# Changing a nanobody's contacts with a putative pterin-4-alpha-carbinolamine dehydratase

The target is a putative pterin-4-alpha-carbinolamine dehydratase: MVHKLTSEERKTRLERLPQWSAVPGRDAIQRSLRFADFNEAFGFMTRVAIKAQEMNHHPEWFNVYNRVDVTLSTHDADGLTERDIELALFIDAVAAHARPAS

The starting nanobody, numbered sequentially rather than by an antibody scheme: QVQLQESGGGLVQPGGSLRLSCAASGFIFGYYYMYWVRQAPEKGLEWVSTIDYSGTSTYYKDSVKGRFTVSRDNAKNTLYLQMNSLKPEDAAQYYCAKGEFTDDGTGGLFESRGQGTQVTVSS

Co-folded model of the target and the binder:
């Protein structure tokens, strides 16, 4: 049902995600975000968590204070799928409306 | 100030083993992915291994899978690379690198690295 993006599909989809970087050695993408404070970071995470549960597709993430690292990959496919792309685009939209660090 | 100090390199015969260490300071070590990269003469930097924040997930370049093992000790701020069954093509300057991903996706991967430690494999 959900299947791993081919190399060509991956290139095309990632053109829409210039703020995301490939994780060396893993078919995954990562973005590190910094917010004005913990409240902004947690608000971002809360909005992303609600969307992730709606999609039944959840990020790997790491949070300390105002920093959130988000890593996206589909474990069942052992790589990137359209679900990762959809969630990454949503994350970008939420981040654009949050107060950034400095 | 970020400081990374690699050690444990040396001269070894084909099939031999070496254990590299990387001492980290100037940042909270457990908050970052870490990498091993290498550079042979007249070649660019080549990714070797990736390890996540806790050391639970590890990833390897295909040519070293089964021979190299990356690990970390967050209590000691130290990254390790156990290299077994070394081959002449493994000879290189080995660097540890701190993960650097930025909001704009441009963070120079492997720009925060130490001075390296030399691994030489000779017959």
């Amino acid at each position: 049902m959900v299947h791993k993006l081919t190399s060509e599909e991956r290139k095309t989809r990632l053109e829409r995600l210039p703020q995301w970087s490939a994780v060396p050695g893993r078919d995954a993408i990562q973005r590190s975000l910094r917010f004005a404070d913990f409240n902004e970071a947690f608000g971002f995470m809360t909005r992303v968590a609600i969307k992730a549960q709606e999609m039944n597709h959840h990020p790997e993430w790491f949070n300390v204070y105002n920093r959130v690292d988000v890593t996206l990959s589909t474990h069942d496919a052992d790589g990137l799928t359209e679900r990762d792309i959809e969630l990454a685009l949503f994350i970008d939209a939420v981040a654009a409306h949050a107060r950034p660090a400095s | 100030q970020v400081q990374l100090q690699e050690s444990g390199g040396g001269l070894v015969q084909p099939g031999g083993s070496l254990r590299l260490s990387c001492a980290a300071s100037g940042f909270i070590f457990g908050y970052y992915y870490m990498y091993w990269v290498r550079q042979a003469p007249e070649k660019g930097l080549e990714w070797v291994s990736t390890i996540d924040y806790s050391g639970t997930s590890t990833y390897y370049k295909d040519s070293v899978k089964g021979r190299f093992t990356v690990s970390r000790d967050n209590a000691k701020n130290t990254l390790y690379l156990q290299m077994n069954s070394l081959k002449p093509e493994d000879a290189a300057q080995y660097y540890c690198a701190k993960g650097e991903f930025t909001d704009d996706g441009t963070g120079g991967l492997f720009e925060s690295r130490g001075q390296g430690t030399q691994v030489t494999v000779s017959s």

All structures and effects on binding described here are computed predictions, not laboratory measurements.

## Trial 1: Tyr53Arg/Phe110Asn

The binder's Tyr53, in CDR2, lies against target Phe62 and hydrogen-bonds to target Asp69, while Phe110, in CDR3, rests on target Pro24. Replacing both ranks worse than the starting design, which is retained.

Arg53 still meets Phe62 and forms a salt bridge with Asp69, but sits near the positive target Arg67. Asn110 makes no lasting contact. Charge repulsion, lost proline packing or both could be responsible.

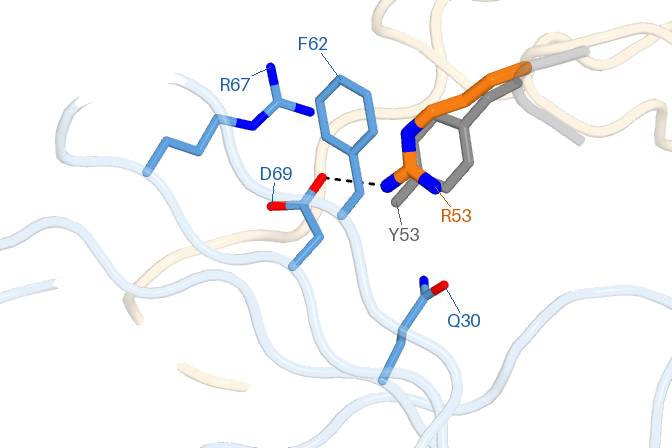
Tyr53Arg near target Phe62, Arg67 and Asp69, with the old side chain gray, the new one orange and target residues blue. The close-ups each come from a single predicted structure, whose polar contacts are dashed; only those that persist from model to model count as bonds in the text.

## Trial 2: Tyr53Asp

The same binder tyrosine, touching target Phe62 and Asp69, becomes a short acid. The calculation strongly disfavors this and cannot place the binder reliably. Aspartate probably offers too little surface to Phe62 while bringing a negative charge toward Asp69.

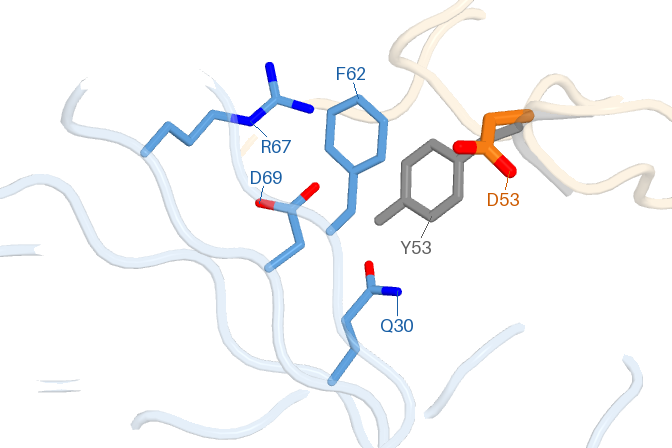
Tyr53Asp, overlaid on the earlier design's pose, with target Phe62, Arg67 and Asp69.

## Trial 3: Thr50Phe/Phe101Gln

In CDR2, Thr50 hydrogen-bonds to the backbone of target Pro24; in CDR3, Phe101 leans on target Ser21 and Gln30. The pair of replacements is predicted to diminish binding greatly.

Phe50 contacts target Val23 and Gly25 but cannot supply the hydrogen bond, and Gln101 only grazes the target. Binder Tyr33, Trp47 and Tyr59 all lose contacts with the target's Val23–Gly25 loop, suggesting that a ring at position 50 crowds it, though neither replacement is tested alone.

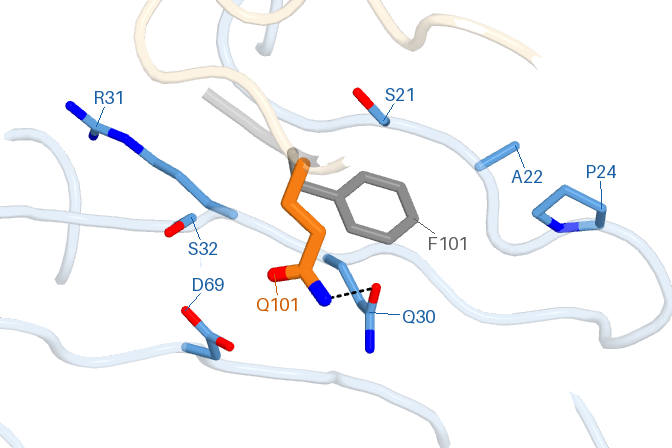
Phe101Gln with target Ser21, Gln30, Arg31 and Ser32.

## Trial 4: Tyr35Arg

The binder's Tyr35, in CDR1, sits against target Pro24. Arginine here is predicted to be harmful.

It still reaches Pro24, but the binder shifts, and its Thr50 hydrogen bond and some neighboring loop contacts disappear. A long, charged side chain may fit poorly beside this nonpolar stretch of the target.

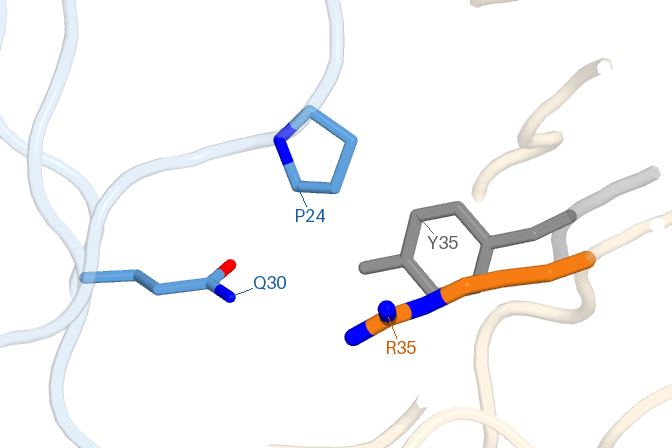
Tyr35Arg beside target Pro24 and Gln30.

## Trial 5: Gly30Phe/Gly105Arg

Gly30 in CDR1 brushes target Phe62, and Gly105 in CDR3 skims target Pro18, Gln19 and Ser21. Giving both large side chains ranks worse.

Binder Phe30 now packs against Phe62, whereas Arg105 hardly reaches Ser21. The contacts do not explain the decline; perhaps one of the loops needs glycine's backbone freedom.

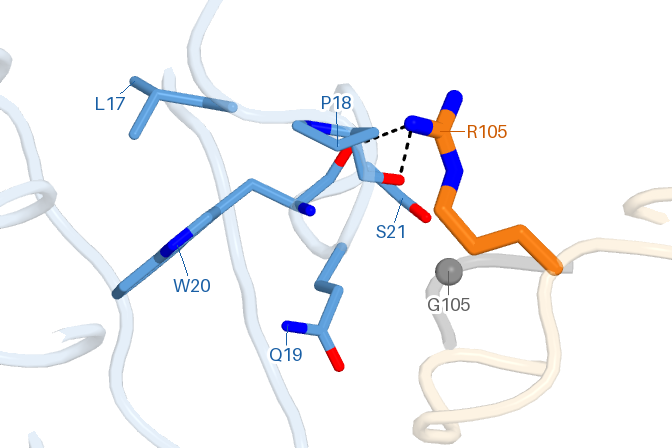
Gly105Arg near target Pro18, Gln19 and Ser21.

## Trial 6: Tyr31Lys

Tyr31 in CDR1 covers target Phe62 and Val64, and its backbone hydrogen-bonds to target Arg67. Lysine is predicted to be very harmful, and no dependable binding arrangement emerges. It likely covers the hydrophobic patch less well than a ring, and it adds positive charge near Arg67.

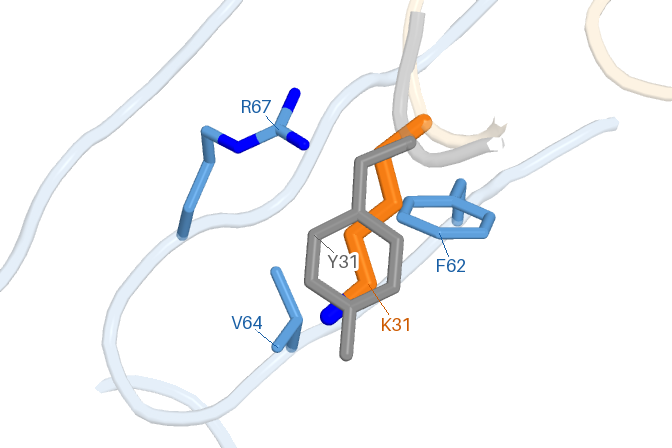
Tyr31Lys with target Phe62, Val64 and Arg67.

## Trial 7: Gly99Gln

Gly99 in CDR3 has no consistent contact with the target. Glutamine is predicted to boost binding, and this variant becomes the best design so far.

Gln99 hydrogen-bonds to target Gln30, and binder Phe101 gains packing against target Asp69. The new side chain seems to span a gap and pair with another amide without adding charge.

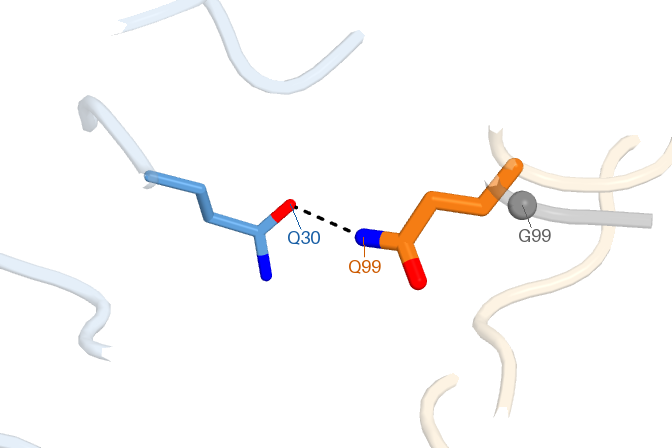
Gly99Gln and target Gln30.

## Trial 8: Phe101Asn

In the best design so far, Phe101 contacts target Gln30, Ser32 and Asp69. Asparagine is predicted to be harmless but brings no advantage, so phenylalanine stays.

Asn101 only brushes Ser32. However, binder Gln99 adds a hydrogen bond to Asp69, and binder Asp103 forms a salt bridge with target Arg31. These polar gains may offset the lost packing.

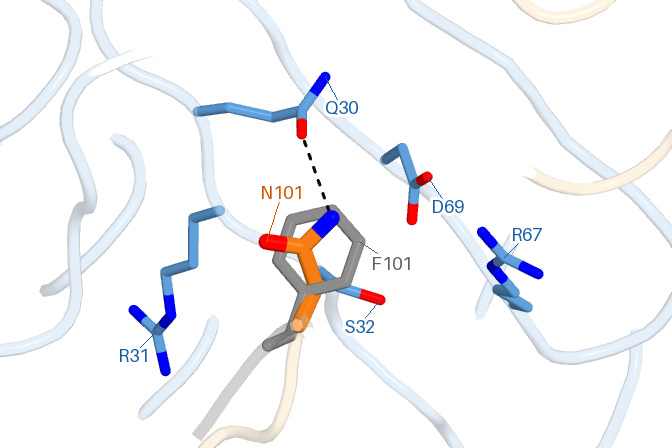
Phe101Asn among target Gln30, Arg31, Ser32 and Asp69.

## Trial 9: Tyr53Phe

Binder Tyr53 lies against target Phe62 and Asp69, hydrogen-bonding to the latter. Removing just its hydroxyl ranks far worse.

The ring stays on Phe62, but both it and binder Phe101 lose touch with Asp69. A polar partner for that acid appears important. This would also explain why the arginine variant, with its salt bridge, suffers less than those with phenylalanine or aspartate.

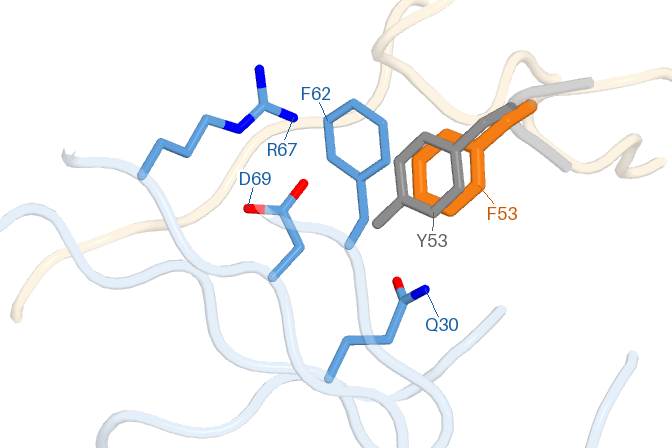
Tyr53Phe beside target Phe62 and Asp69.

## Trial 10: Gln99Asn/Phe110Ile

Binder Gln99 hydrogen-bonds to target Gln30, and binder Phe110 rests on target Pro24. Shrinking both is disfavored by the calculation.

Neither new residue holds a contact with the target. Each keeps its general character, amide or hydrophobic, so insufficient reach is a plausible cause at either position.

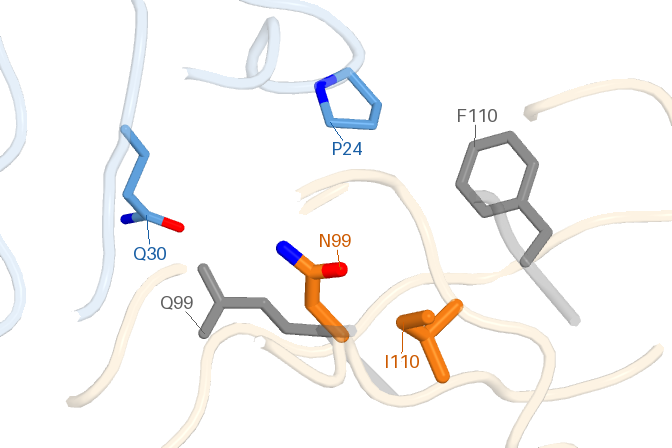
Gln99Asn/Phe110Ile with target Pro24 and Gln30.

## Trial 11: Phe29Leu/Leu109Tyr

Phe29 in CDR1 makes no stable target contact, while Leu109 in CDR3 touches target Pro24. The calculation favors this pair, and both replacements are carried forward.

Tyr109 keeps the proline contact, and Leu29 stays off the interface. Binder Tyr59 gains a hydrogen bond to target Arg26, as does the backbone of binder Gly107 to target Ser21, although binder Phe101 leaves target Asp69. The benefit may come from subtly reseated loops, and cannot be assigned to either replacement.

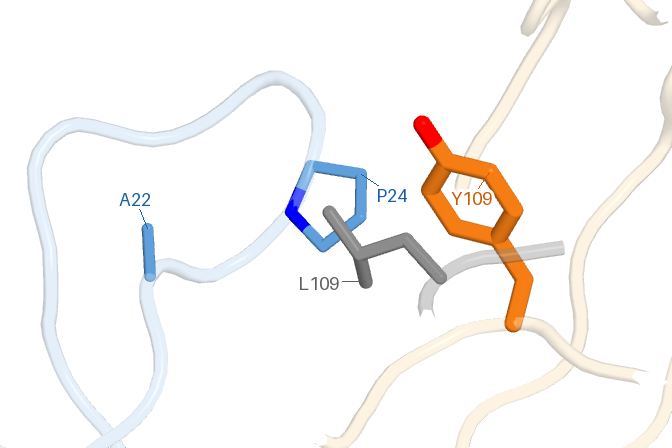
Leu109Tyr near target Ala22 and Pro24.

## Trial 12: Thr106Asp/Tyr109Pro

Within CDR3, Thr106 lightly touches target Ser21 and Tyr109 lies on target Pro24. The variant ranks about the same and is not adopted.

Neither new residue engages the target, and binder Gly107 loses its bond to Ser21. The contacts leave it unclear why these losses are tolerated.

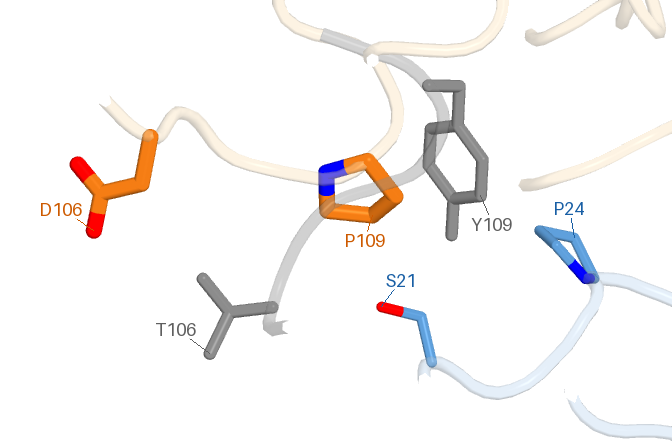
Thr106Asp/Tyr109Pro with target Ser21 and Pro24.

## Trial 13: Tyr35Gly/Gly107Ile

Binder Tyr35 meets target Pro24, and binder Gly107 bonds through its backbone to target Ser21. Together the replacements are predicted to be helpful, and both join the best design so far.

Gly35 gives up the proline contact. Ile107 keeps the backbone bond and lies along target Gln30, Arg31 and Ser32. Binder Tyr109 adds packing against target Val23 and a hydrogen bond to Gln30, while target Arg67 now meets binder Phe101 instead of Tyr32. Isoleucine may fill unused space along the strand, and removing Tyr35 may let CDR3 settle, but their effects cannot be separated.

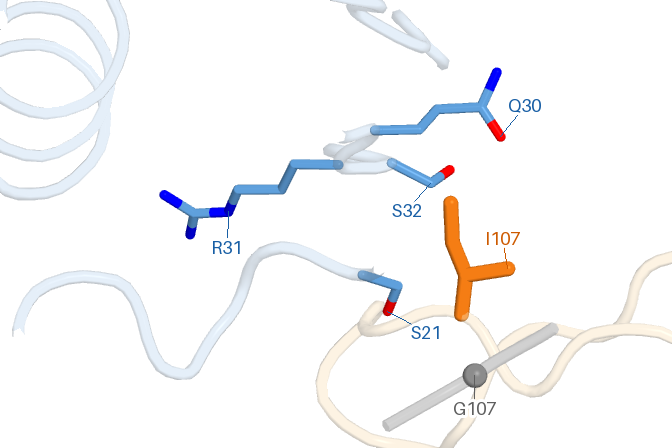
Gly107Ile with target Ser21, Gln30, Arg31 and Ser32.

## Trial 14: Tyr33Trp/Ile107Val

Tyr33 in CDR1 touches target Val23, while binder Ile107 contacts target Ser21 and the Gln30–Ser32 strand. Enlarging one and trimming the other is strongly disfavored.

Trp33 reaches both Val23 and Gln30, but Val107 disengages, the binder shifts, and its Thr50 loses the hydrogen bond to target Pro24. Tryptophan could be too bulky, valine too short, or both.

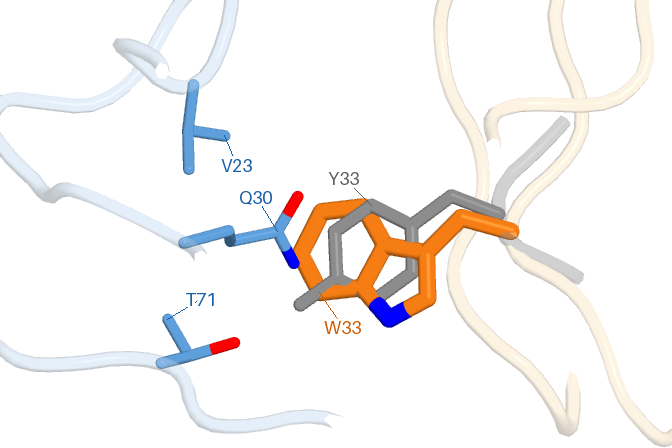
Tyr33Trp beside target Val23, Gln30 and Thr71.

## Trial 15: Tyr32Ala/Tyr33Ser

In CDR1, Tyr32 now only grazes target Arg67, and Tyr33 rests on target Val23. Exchanging both rings for small side chains ranks far worse, leaving the binder's placement uncertain. Losing cover over Val23 or support for the loop's own shape could account for this.

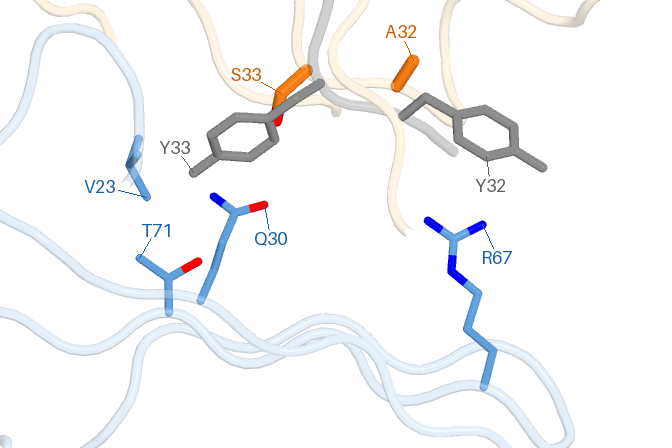
Tyr32Ala/Tyr33Ser with target Val23 and Arg67.

## Trial 16: Tyr32Trp/Ile107Leu

Binder Tyr32 has marginal contact with target Arg67, while binder Ile107 bonds to target Ser21 and covers the Gln30–Ser32 strand. These replacements are predicted to diminish binding sharply.

Trp32 packs against Arg67, which binder Phe101 leaves. Leu107 touches only Ser21, without the hydrogen bond, and binder Tyr109 loses target Val23 and Gln30. Isoleucine's particular shape may matter, although both alternatives to it come paired with a tryptophan that could itself be disruptive.

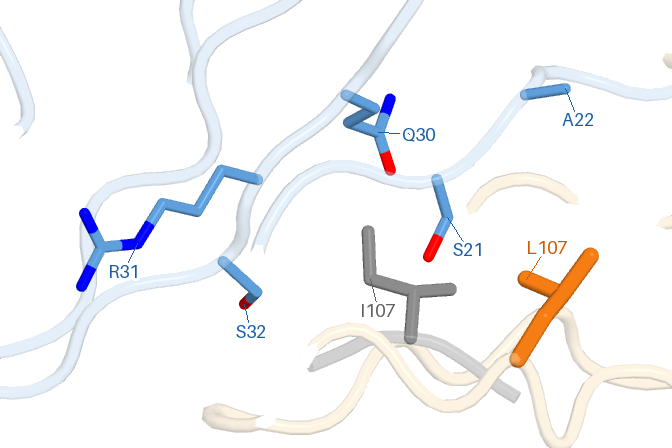
Ile107Leu near target Ser21, Gln30, Arg31 and Ser32.

## Trial 17: Tyr33Arg

Binder Tyr33, which lies against target Val23, is replaced on its own. The calculation strongly disfavors arginine.

Arg33 retains Val23 and adds hydrogen bonds to target Gln30 and Thr71. Yet binder Tyr109 loses Val23 and Gln30, and binder Phe101 loses target Arg67. Arginine may compete with CDR3 for Gln30, so that its new bonds cost more than they return.

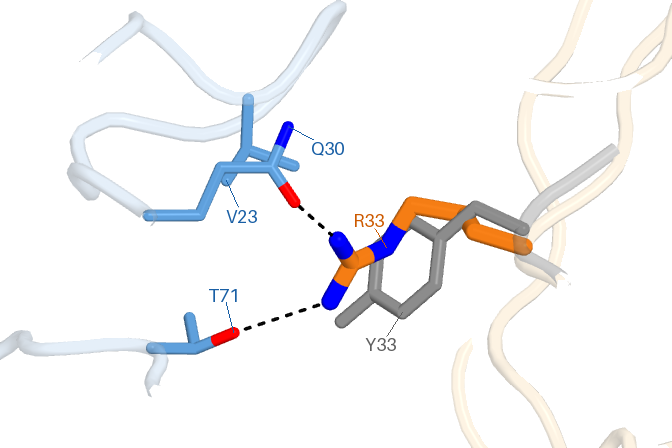
Tyr33Arg with target Val23, Gln30 and Thr71.

## Trial 18: Tyr59Gln/Phe101His

Tyr59 in CDR2 lies over target Gly25 and Arg26, and binder Phe101 contacts target Ser32 and Arg67. The pair is predicted to be very harmful, and the modelled complex is too uncertain to interpret. Since position 101 tolerates asparagine in an earlier design, losing the Tyr59 ring is the likelier cause, though histidine cannot be ruled out.

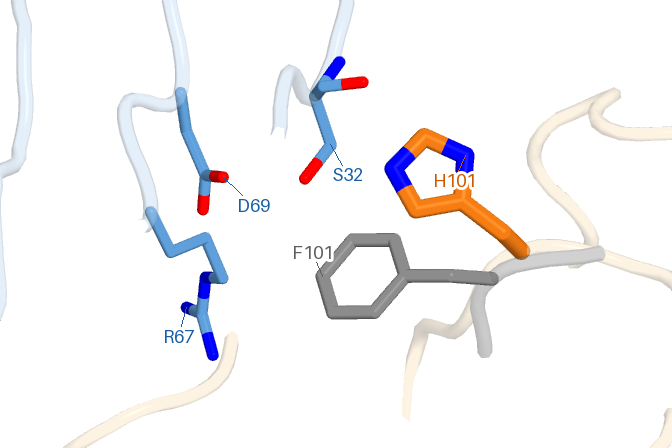
Phe101His, overlaid on the earlier design's pose, with target Ser32, Arg67 and Asp69.

## What this target wants from a binder

The best design overall comes from trial 13. It carries Phe29Leu/Tyr35Gly/Gly99Gln/Gly107Ile/Leu109Tyr, ranks far better than the start and has a confidently predicted interface.

Its sequence: QVQLQESGGGLVQPGGSLRLSCAASGFILGYYYMGWVRQAPEKGLEWVSTIDYSGTSTYYKDSVKGRFTVSRDNAKNTLYLQMNSLKPEDAAQYYCAKQEFTDDGTIGYFESRGQGTQVTVSS

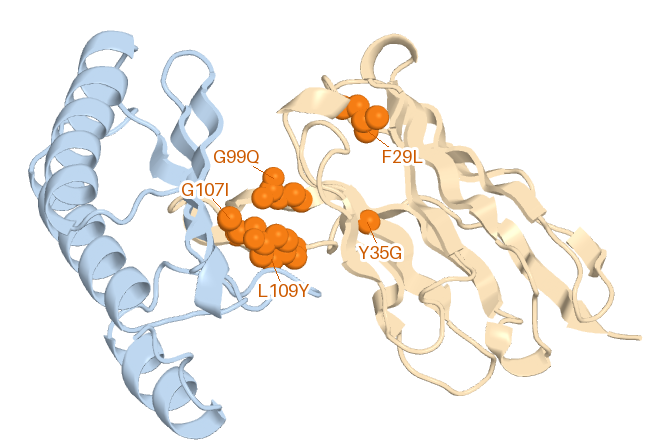
The whole final complex, with the target pale blue, the binder pale orange and side chains that differ from the start as orange spheres.

On the target's strands, the predictions favor an aromatic ring at binder position 31 over target Phe62 and Val64, and tyrosine at 53, whose hydroxyl pairs with target Asp69. They also favor glutamine at binder position 99, long enough to reach target Gln30. Isoleucine at 107, favored together with glycine at 35, covers the target's Gln30–Ser32 stretch while its backbone bonds to Ser21.

Around the target's Val23–Arg26 loop, the preferred arrangement combines the rings of binder Tyr33, Trp47, Tyr59 and Tyr109 with a small hydrogen-bonding side chain, Thr50. Binder positions 101 and 109 appear more forgiving, at least in the designs preceding Tyr35Gly/Gly107Ile.

The predictions argue against the charged residues tried at binder positions 31, 33, 35 and 53, and against removing the Tyr53 hydroxyl. Paired replacements also suggest caution about adding bulk at 50, resizing Tyr32 or Tyr33, and replacing Tyr59, Ile107 or Phe110. A new contact is best judged alongside what its neighbors lose, particularly around target Val23, Pro24 and Gln30.